The target is the ATPase component of an ABC-type nitrate/sulfonate/bicarbonate transport system from Fretibacterium, possibly a single domain of it.

Target sequence: MRDVEVRGLSKSFGGRVLFRRLNLTFRAGEITVLAGENGVGKTTLLRMMLGLERPDSGEISGLPDARSALFQEDRLLPDLSAARNVALGCRRPPPREDVLRALDAVGLRESADVPARELSGGMARRAALVRALMAPGELVLLDEPFSGLDWVNLHRAAAFIRAARAGRTLIAVVHGVDAEAALGGRLLRLEPSGAAEGTG

Starting nanobody, numbered sequentially along the chain: QVQLVESGGGLVQAGGSLRLSCAASGSTSDIFSMGWYRQAPGKQREVVATSILSLGNNYADSVKGRFTISRDNDKNTVDLQMNNLKPEDTADYYCRAYVLSSSGDFEDYWGQGTQVTVSS

The predicted pose of the binder on its target:
């Protein structure tokens, strides 16, 4: 896995400038926490790294073919259980005991057979997180992985991310002081007009 | 407490093969992930290959197609089969285990390392 490099990246929507020649480096094998105020372009940048949005100019290099993502929406299949949603993310049908162990890590073992539509918001978020981390990918992209979690479950999710990342490059978009601190790693703060602080 | 012991290092000619093994002992029931890291002289330690439960394996680009990680949960071992070795693979190789309890407690452990030298 190479460093992911954003070079001279520009983007506007309907005359509103989101990025103006943005330059960032996400180091291979590290956790990077991308912070900043809502509307500064964090989710748009992740979408560009997923190939779901195009910049107006500039480029992003170092992206692997295999990438895993957690979106702002949980995107669980509502009629399937938490366990079945996680299993569908895996490259091959996984042993049930490993799916249960992964769900146990975020406090969802006893809810493993509950349909996703019946999960609380925080439970659904944690199930979606487990699916994203168990999915194949050399790069892991997480959009607000702690959204809707209380303090206890935020820290459980953070510990799970650190363990399940297993040395892969991980970029997490977060909001709020507790979320910024939870994962460790390098903090990059994205500023209005696309500038970033903490670029190393 | 988890203890990790590596074995299988040594001197090998370019194009050769080695198999590294790491055995975990102690409180091993909560081991979540295991993997291999390496550190060449004067360089930072880097991930080589990792195994998350039995669900997936991840490899550094430089070793894909040449190295294979395998994990035996019954024996609490993780092995690294290294084929078509190159001089740039020369490093100290370290086993790492990530422990994650059901209560969300996270710890990681390192082995002492085993030296691999690949001569041209």
């Amino acid at each position: 896995m190479r460093d992911v490099e954003v070079r001279g990246l520009s983007k506007s929507f309907g005359g509103r400038v989101l990025f103006r020649r943005l330059n960032l480096t996400f180091r291979a094998g590290e956790i990077t926490v991308l912070a900043g105020e809502n509307g500064v372009g964090k989710t748009t940048l992740l979408r560009m790294m997923l190939g779901l949005e195009r910049p107006d100019s500039g480029e992003i290099s170092g992206l692997p073919d295999a990438r895993s993502a957690l979106f702002q929406e949980d995107r669980l299949l509502p009629d399937l259980s938490a366990a079945r949603n996680v299993a569908l993310g895996c490259r091959r049908p996984p042993p049930r005991e490993d799916v249960l162990r992964a769900l146990d890590a975020v406090g969802l073992r006893e809810s493993a057979d509950v349909p996703a539509r019946e999960l609380s918001g925080g439970m659904a978020r944690r199930a979606a997180l487990v699916r994203a981390l168990m999915a194949p990918g050399e790069l892991v992209l997480l959009d607000e992985p702690f959204s809707g979690l209380d303090w206890v479950n935020l820290h459980r999710a953070a510990a799970f991310i650190r363990a399940a990342r297993a040395g892969r490059t991980l970029i997490a978009v977060v909001h709020g002081v507790d979320a910024e601190a939870a994962l460790g790693g390098r903090l990059l703060r994205l500023e209005p007009s696309g500038a970033a602080e903490g670029t190393g | 407490q988890v203890q990790l012991v590596e074995s299988g290092g040594g001197l090998v000619q370019a194009g050769g093969s080695l198999r590294l093994s790491c055995a975990a002992s102690g409180s091993t029931s909560d081991i979540f992930s295991m993997g291999w890291y390496r550190q060449a002289p004067g360089k930072q330690r880097e991930v080589v290959a990792t195994s998350i439960l039995s669900l997936g394996n991840n490899y550094a680009d430089s070793v894909k197609g040449r190295f294979t990680i395998s994990r035996d949960n019954d024996k609490n071992t993780v092995d690294l089969q290294m084929n078509n070795l190159k001089p740039e693979d020369t490093a100290d190789y370290y086993c790492r285990a990530y422990v994650l309890s059901s209560s969300g407690d996270f710890e990681d452990y390192w082995g002492q390392g085993t030296q691999v030298t690949v001569s041209s």

All structures and effects described here are computed predictions, not experimental measurements.

## Round 1: N58D

The swap N58D in CDR2 makes the modelled interaction much weaker. N58 rests against the target's R168, but with aspartate there is no reliable pose to inspect. The target's nearby E138 may disfavor the added negative charge. The starting design remains the reference, the design each new swap is built on and compared with.

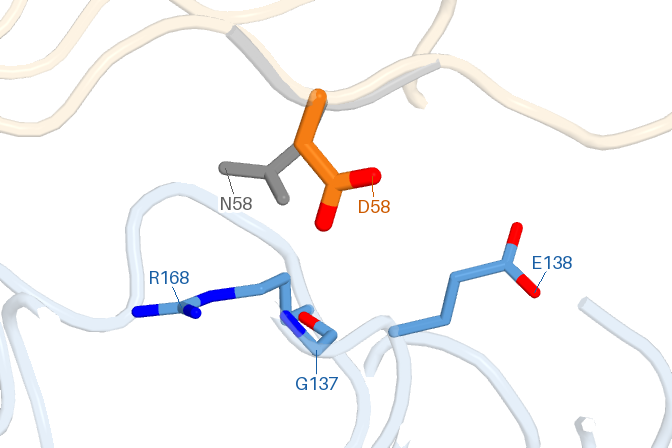
N58D laid onto the earlier design's pose, with the old side chain gray, the new one orange and the target's G137, E138 and R168 blue. Dashes in these pictures mark polar contacts in a single prediction; some don't hold up in repeat predictions, and the text doesn't count them.

## Round 2: L55I

With L55I, also in CDR2, the modelled interaction gets stronger. Isoleucine keeps leucine's contacts with the target's P94, D98 and M134 and adds C90. Branching closer to the backbone probably suits this mostly nonpolar patch. I55 joins the reference.

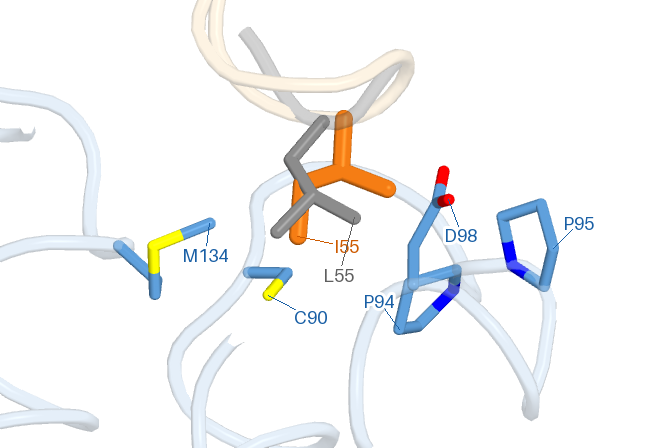
L55I with the target's C90, P94, P95, D98 and M134.

## Round 3: I55F

I55F leaves the modelled interaction about the same. The ring reaches further, adding the target's V99 and A102, but the binder's L100 loses the target's A159 and A163. Gains and losses may cancel, and I55 stays.

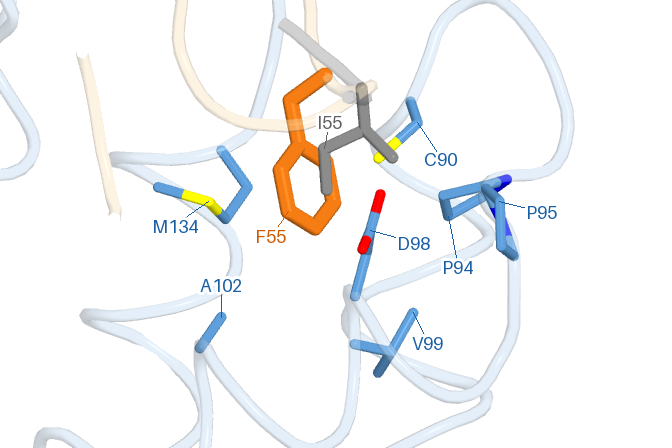
I55F with the target's C90, P94, D98, V99, A102 and M134.

## Round 4: L53T and N58M

Together, L53T and N58M weaken the modelled interaction sharply. In the reference, the binder's L53 lies against the target's D98 and R101, and its N58 against R168. The variant has no dependable pose, and neither swap can be singled out. Both are dropped.

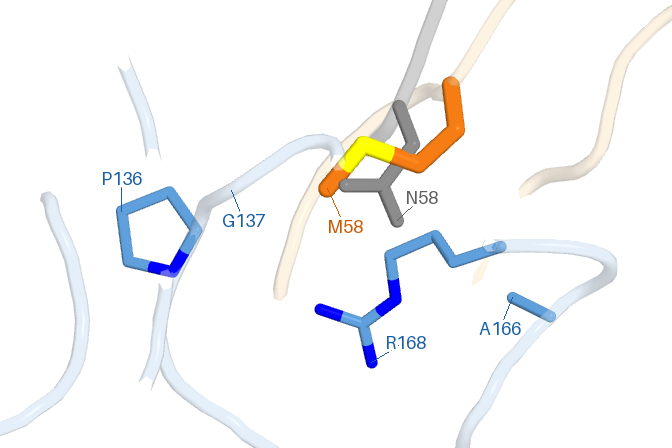
N58M with the target's P136, G137, A166 and R168.

## Round 5: S54L and G56L

The CDR2 pair S54L and G56L makes little difference to the modelled interaction. L54 gives up serine's side-chain hydrogen bond to the target's D98, keeps the backbone one, and rests on P95 and D98. Where glycine had no steady contact, L56 grazes the target's L133 to P136 and R168. The added nonpolar contact may only offset the losses. The reference is unchanged.

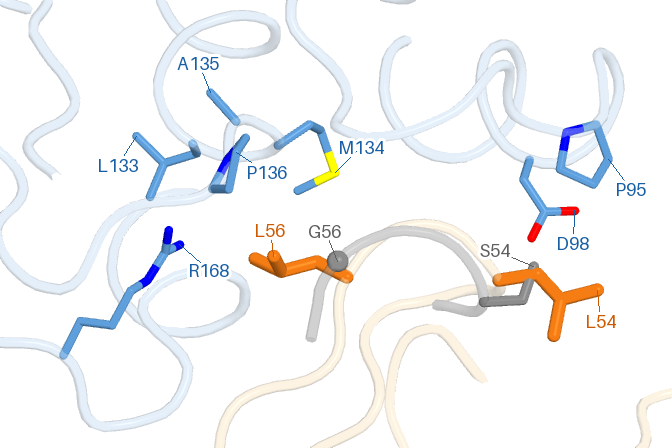
S54L and G56L with the target's P95, D98, L133 to P136 and R168.

## Round 6: S33W

The modelled interaction is far weaker with S33W in CDR1. Serine hydrogen-bonds to the backbone of the target's A163, whereas the tryptophan variant finds no trustworthy pose. So large a ring probably lacks room this close to the target's helix. S33 stays.

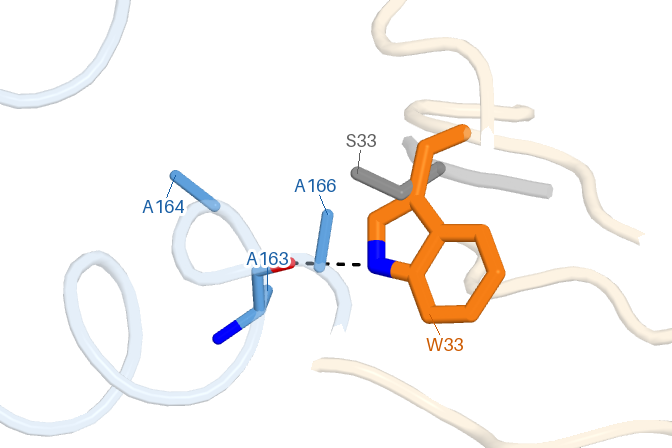
S33W with the target's A163, A164 and A166.

## Round 7: I31Q

I31Q in CDR1 also brings a large drop in the modelled interaction. Both residues hydrogen-bond to the target's R101 through their backbone, so the local contact does not explain it. Further away, the binder's Y98 and L100 lose some packing, perhaps because the loops settle differently. I31 is retained.

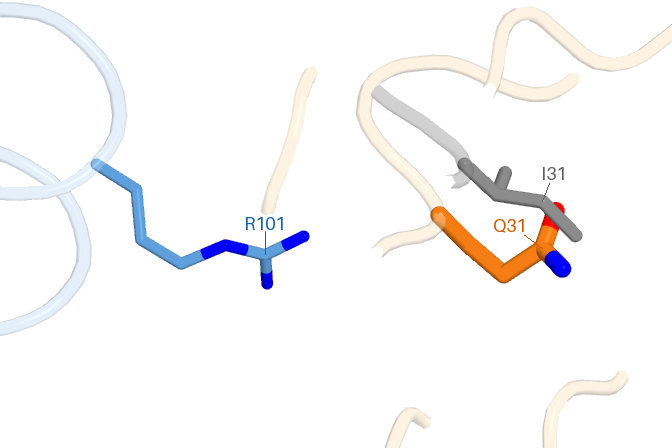
I31Q with the target's R101.

## Round 8: S33G

S33G makes the modelled interaction much weaker. The hydrogen bond to the target's A163 disappears, the pose shifts, and the binder's T50 loses its hold on the target's A166. Glycine may leave the start of this strand too flexible or poorly supported. The swap is discarded.

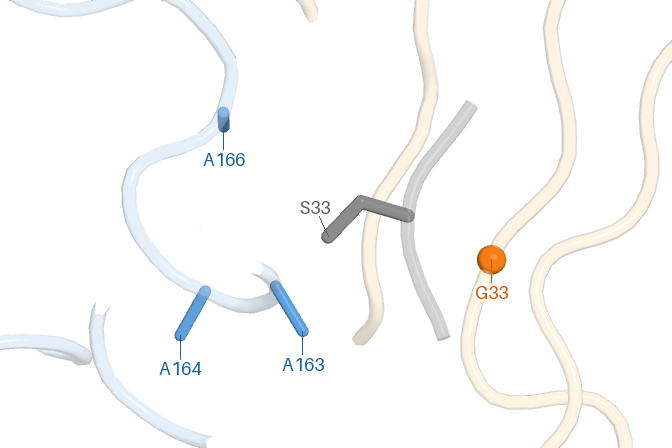
S33G with the target's A163, A164 and A166.

## Round 9: G56L and N58V

Combining G56L with N58V strengthens the modelled interaction. L56 settles onto the target's A135 and P136, while V58 keeps R168 and adds A166. The extra nonpolar packing plausibly accounts for the gain, though the credit cannot be divided.

The binder's S33 and T50 lose their hydrogen bonds to the target's backbone, so those bonds appear dispensable here. Both swaps enter the reference.

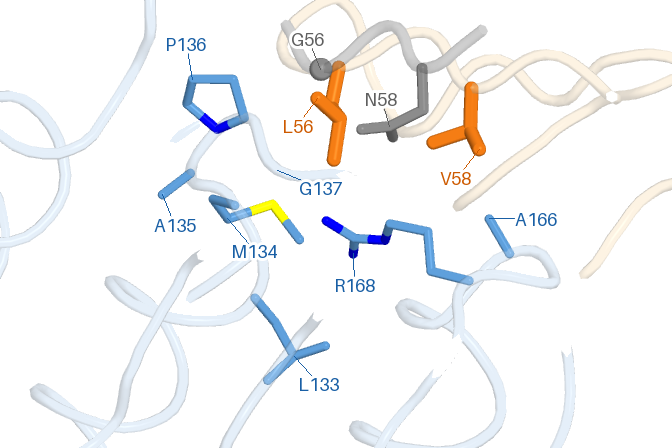
N58V and G56L with the target's L133 to G137, A166 and R168.

## Round 10: Y98L

In CDR3, Y98L gives a stronger modelled interaction. Leucine lies against the target's A163 just as tyrosine does, and the only new neighbors are two like charges, the binder's R71 and the target's R101. The contacts do not explain the gain, although a smaller aliphatic side chain may fit more easily. L98 is carried forward.

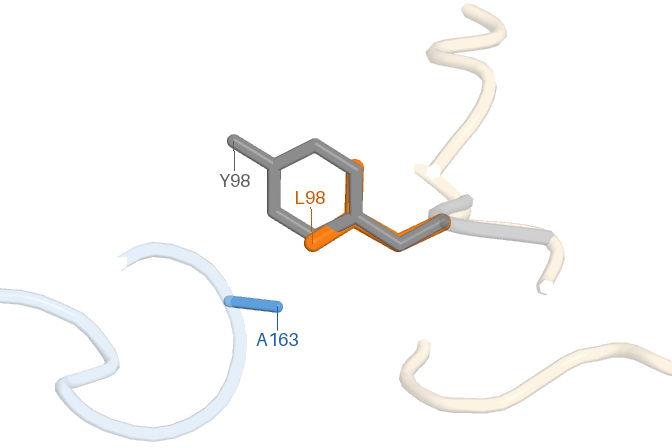
Y98L with the target's A163.

## Round 11: S33V and S102P

With S33V and S102P, the modelled interaction hardly changes. Neither serine has a steady contact in the reference, and V33 and P102 only brush the target's A163 and R156, respectively. The binder's F32 trades the target's A163 and A164 for A102 and A105, apparently an even exchange. Neither swap is kept.

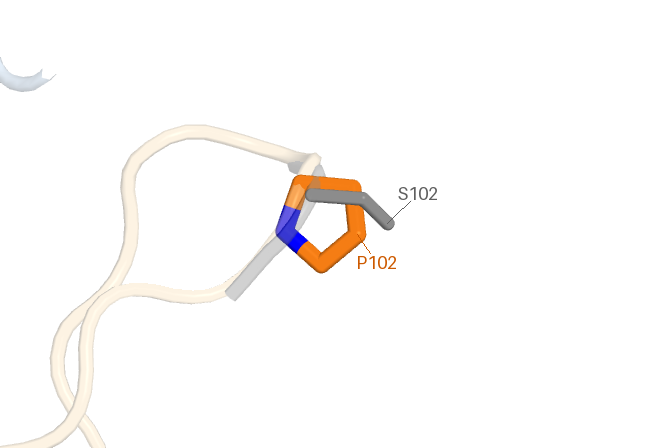
S102P, with no target residue close enough to be drawn.

## Round 12: S54Y and V58D

A much weaker modelled interaction follows from S54Y with V58D. Y54 still touches the target's D98 but loses both hydrogen bonds to it, along with the contact with P95. D58 keeps the target's A166 and loses R168, so no salt bridge forms. Either swap could be responsible, though round 1 casts suspicion on the aspartate. The reference stands.

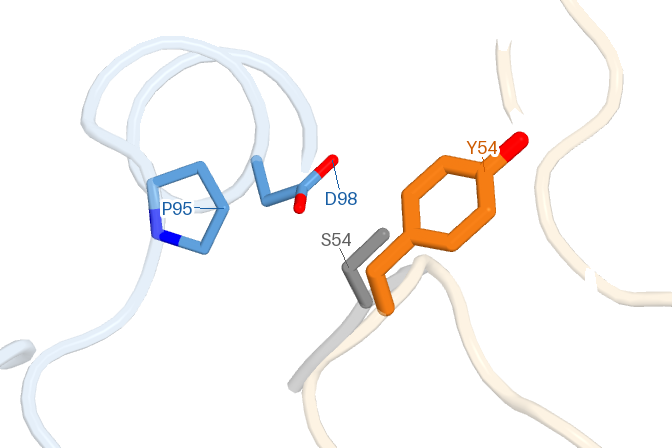
S54Y with the target's P95 and D98.

## Round 13: S101T

S101T in CDR3 has no real effect on the modelled interaction. Neither side chain makes steady contact with the target, so the added methyl group presumably has nothing to press against. S101 remains.

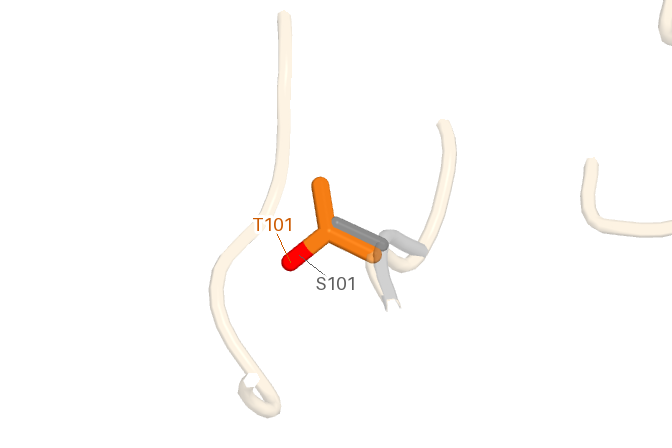
S101T, with no target residue close enough to be drawn.

## Round 14: I31L

The modelled interaction holds steady with I31L. Both isomers make only glancing contact with the target's R101. Set beside I31Q, this suggests that aliphatic character matters here, perhaps for the shape of CDR1. The reference keeps I31.

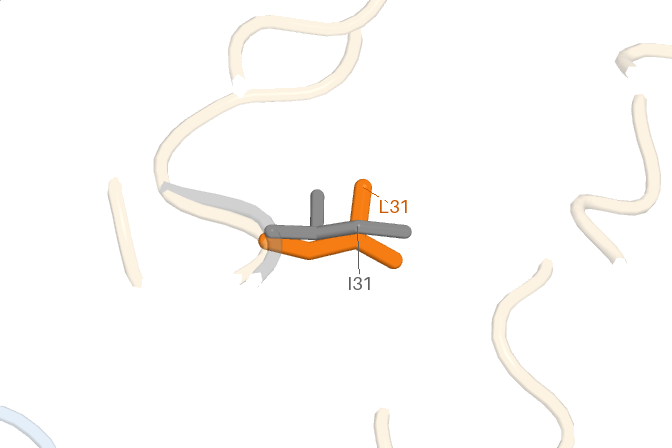
I31L, with no target residue close enough to be drawn.

## Round 15: S33V and S54L

Pairing S33V with S54L leaves the modelled interaction essentially level. V33 again skims the target's A163. L54 loses the side-chain hydrogen bond to the target's D98 but preserves the backbone bond and the contact with P95. As in round 5, the serine hydroxyl seems replaceable. The reference does not change.

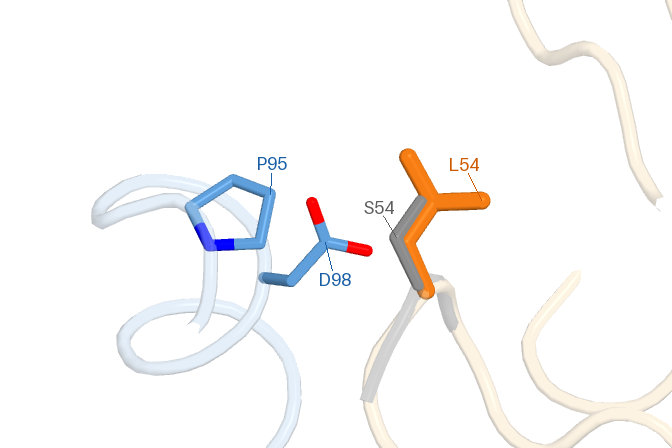
S54L with the target's P95 and D98.

## Round 16: I31W and L53W

I31W and L53W together make the modelled interaction weaker. W31 has no steady contact, and W53 reaches the same target residues as leucine: D98, R101 and A102. The binder's D30 gains a salt bridge to the target's R101, but its I55 loses C90 and P94, and its I52 loses A166. The added bulk may unseat CDR2. Both swaps are set aside.

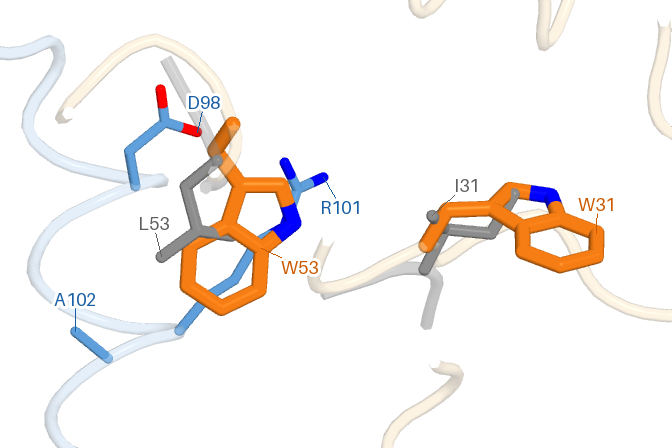
L53W and I31W with the target's D98, R101 and A102.

## Round 17: I52V

After I52V in CDR2, the modelled interaction is much as before. The shorter valine keeps the target's M134 but no longer reaches A164 or A166, which suggests that those two contacts add little at this position. I52 stays.

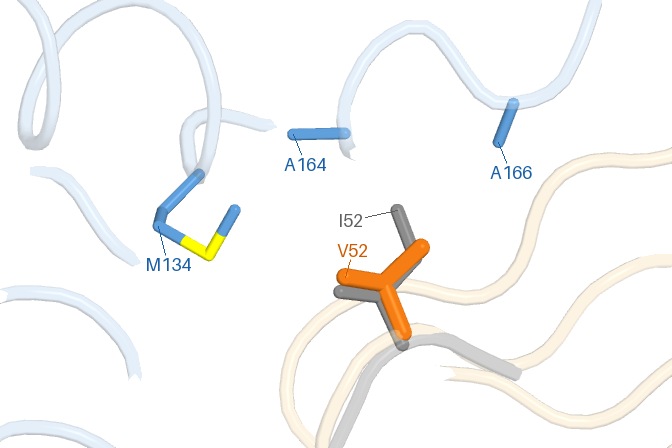
I52V with the target's M134, A164 and A166.

## The resulting design

The best design is the reference from round 10, carrying L55I, G56L, N58V and Y98L. Its interface is predicted with confidence, and its modelled interaction is much stronger than that of the starting nanobody.

Final sequence: QVQLVESGGGLVQAGGSLRLSCAASGSTSDIFSMGWYRQAPGKQREVVATSILSILNVYADSVKGRFTISRDNDKNTVDLQMNNLKPEDTADYYCRALVLSSSGDFEDYWGQGTQVTVSS

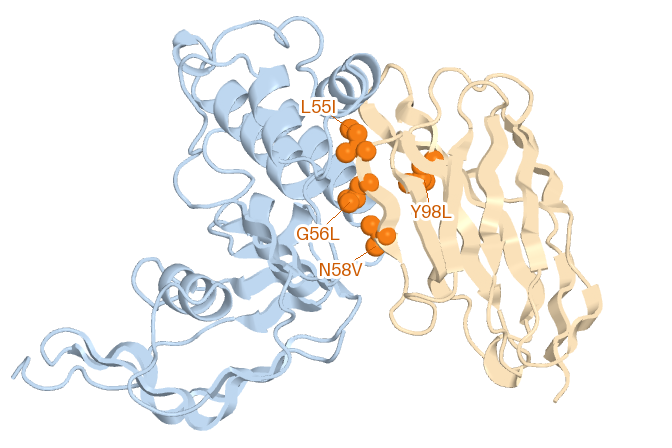
The whole final complex, with the target pale blue, the binder pale orange and the side chains that differ from the start as orange spheres.

## What this target wants

The predictions favor medium-sized nonpolar side chains across CDR2. The binder's I55 sits among the target's C90, P94, D98 and M134, where phenylalanine does no better. The binder's L56 and V58, favored as a pair, cover the target's M134, P136, A166 and R168. Binder position 52 takes isoleucine or valine against the target's M134, and L53 lies on the target's D98, R101 and A102. At binder position 54, serine and leucine both preserve a backbone hydrogen bond to the target's D98.

The binder's F32, L98 and F106 meet the target's helix around A163, with leucine favored over tyrosine at 98. The binder's L100 rests on the target's D104 and A105, and its K64 forms a salt bridge with the target's E138. Binder position 33 appears to need a small side chain, serine or valine, and position 31 isoleucine or leucine.

The predictions argue against aspartate at binder position 58, glycine or tryptophan at 33, and glutamine at 31. They also disfavor the pairs L53T with N58M, S54Y with V58D, and I31W with L53W, although the share of each swap is unresolved.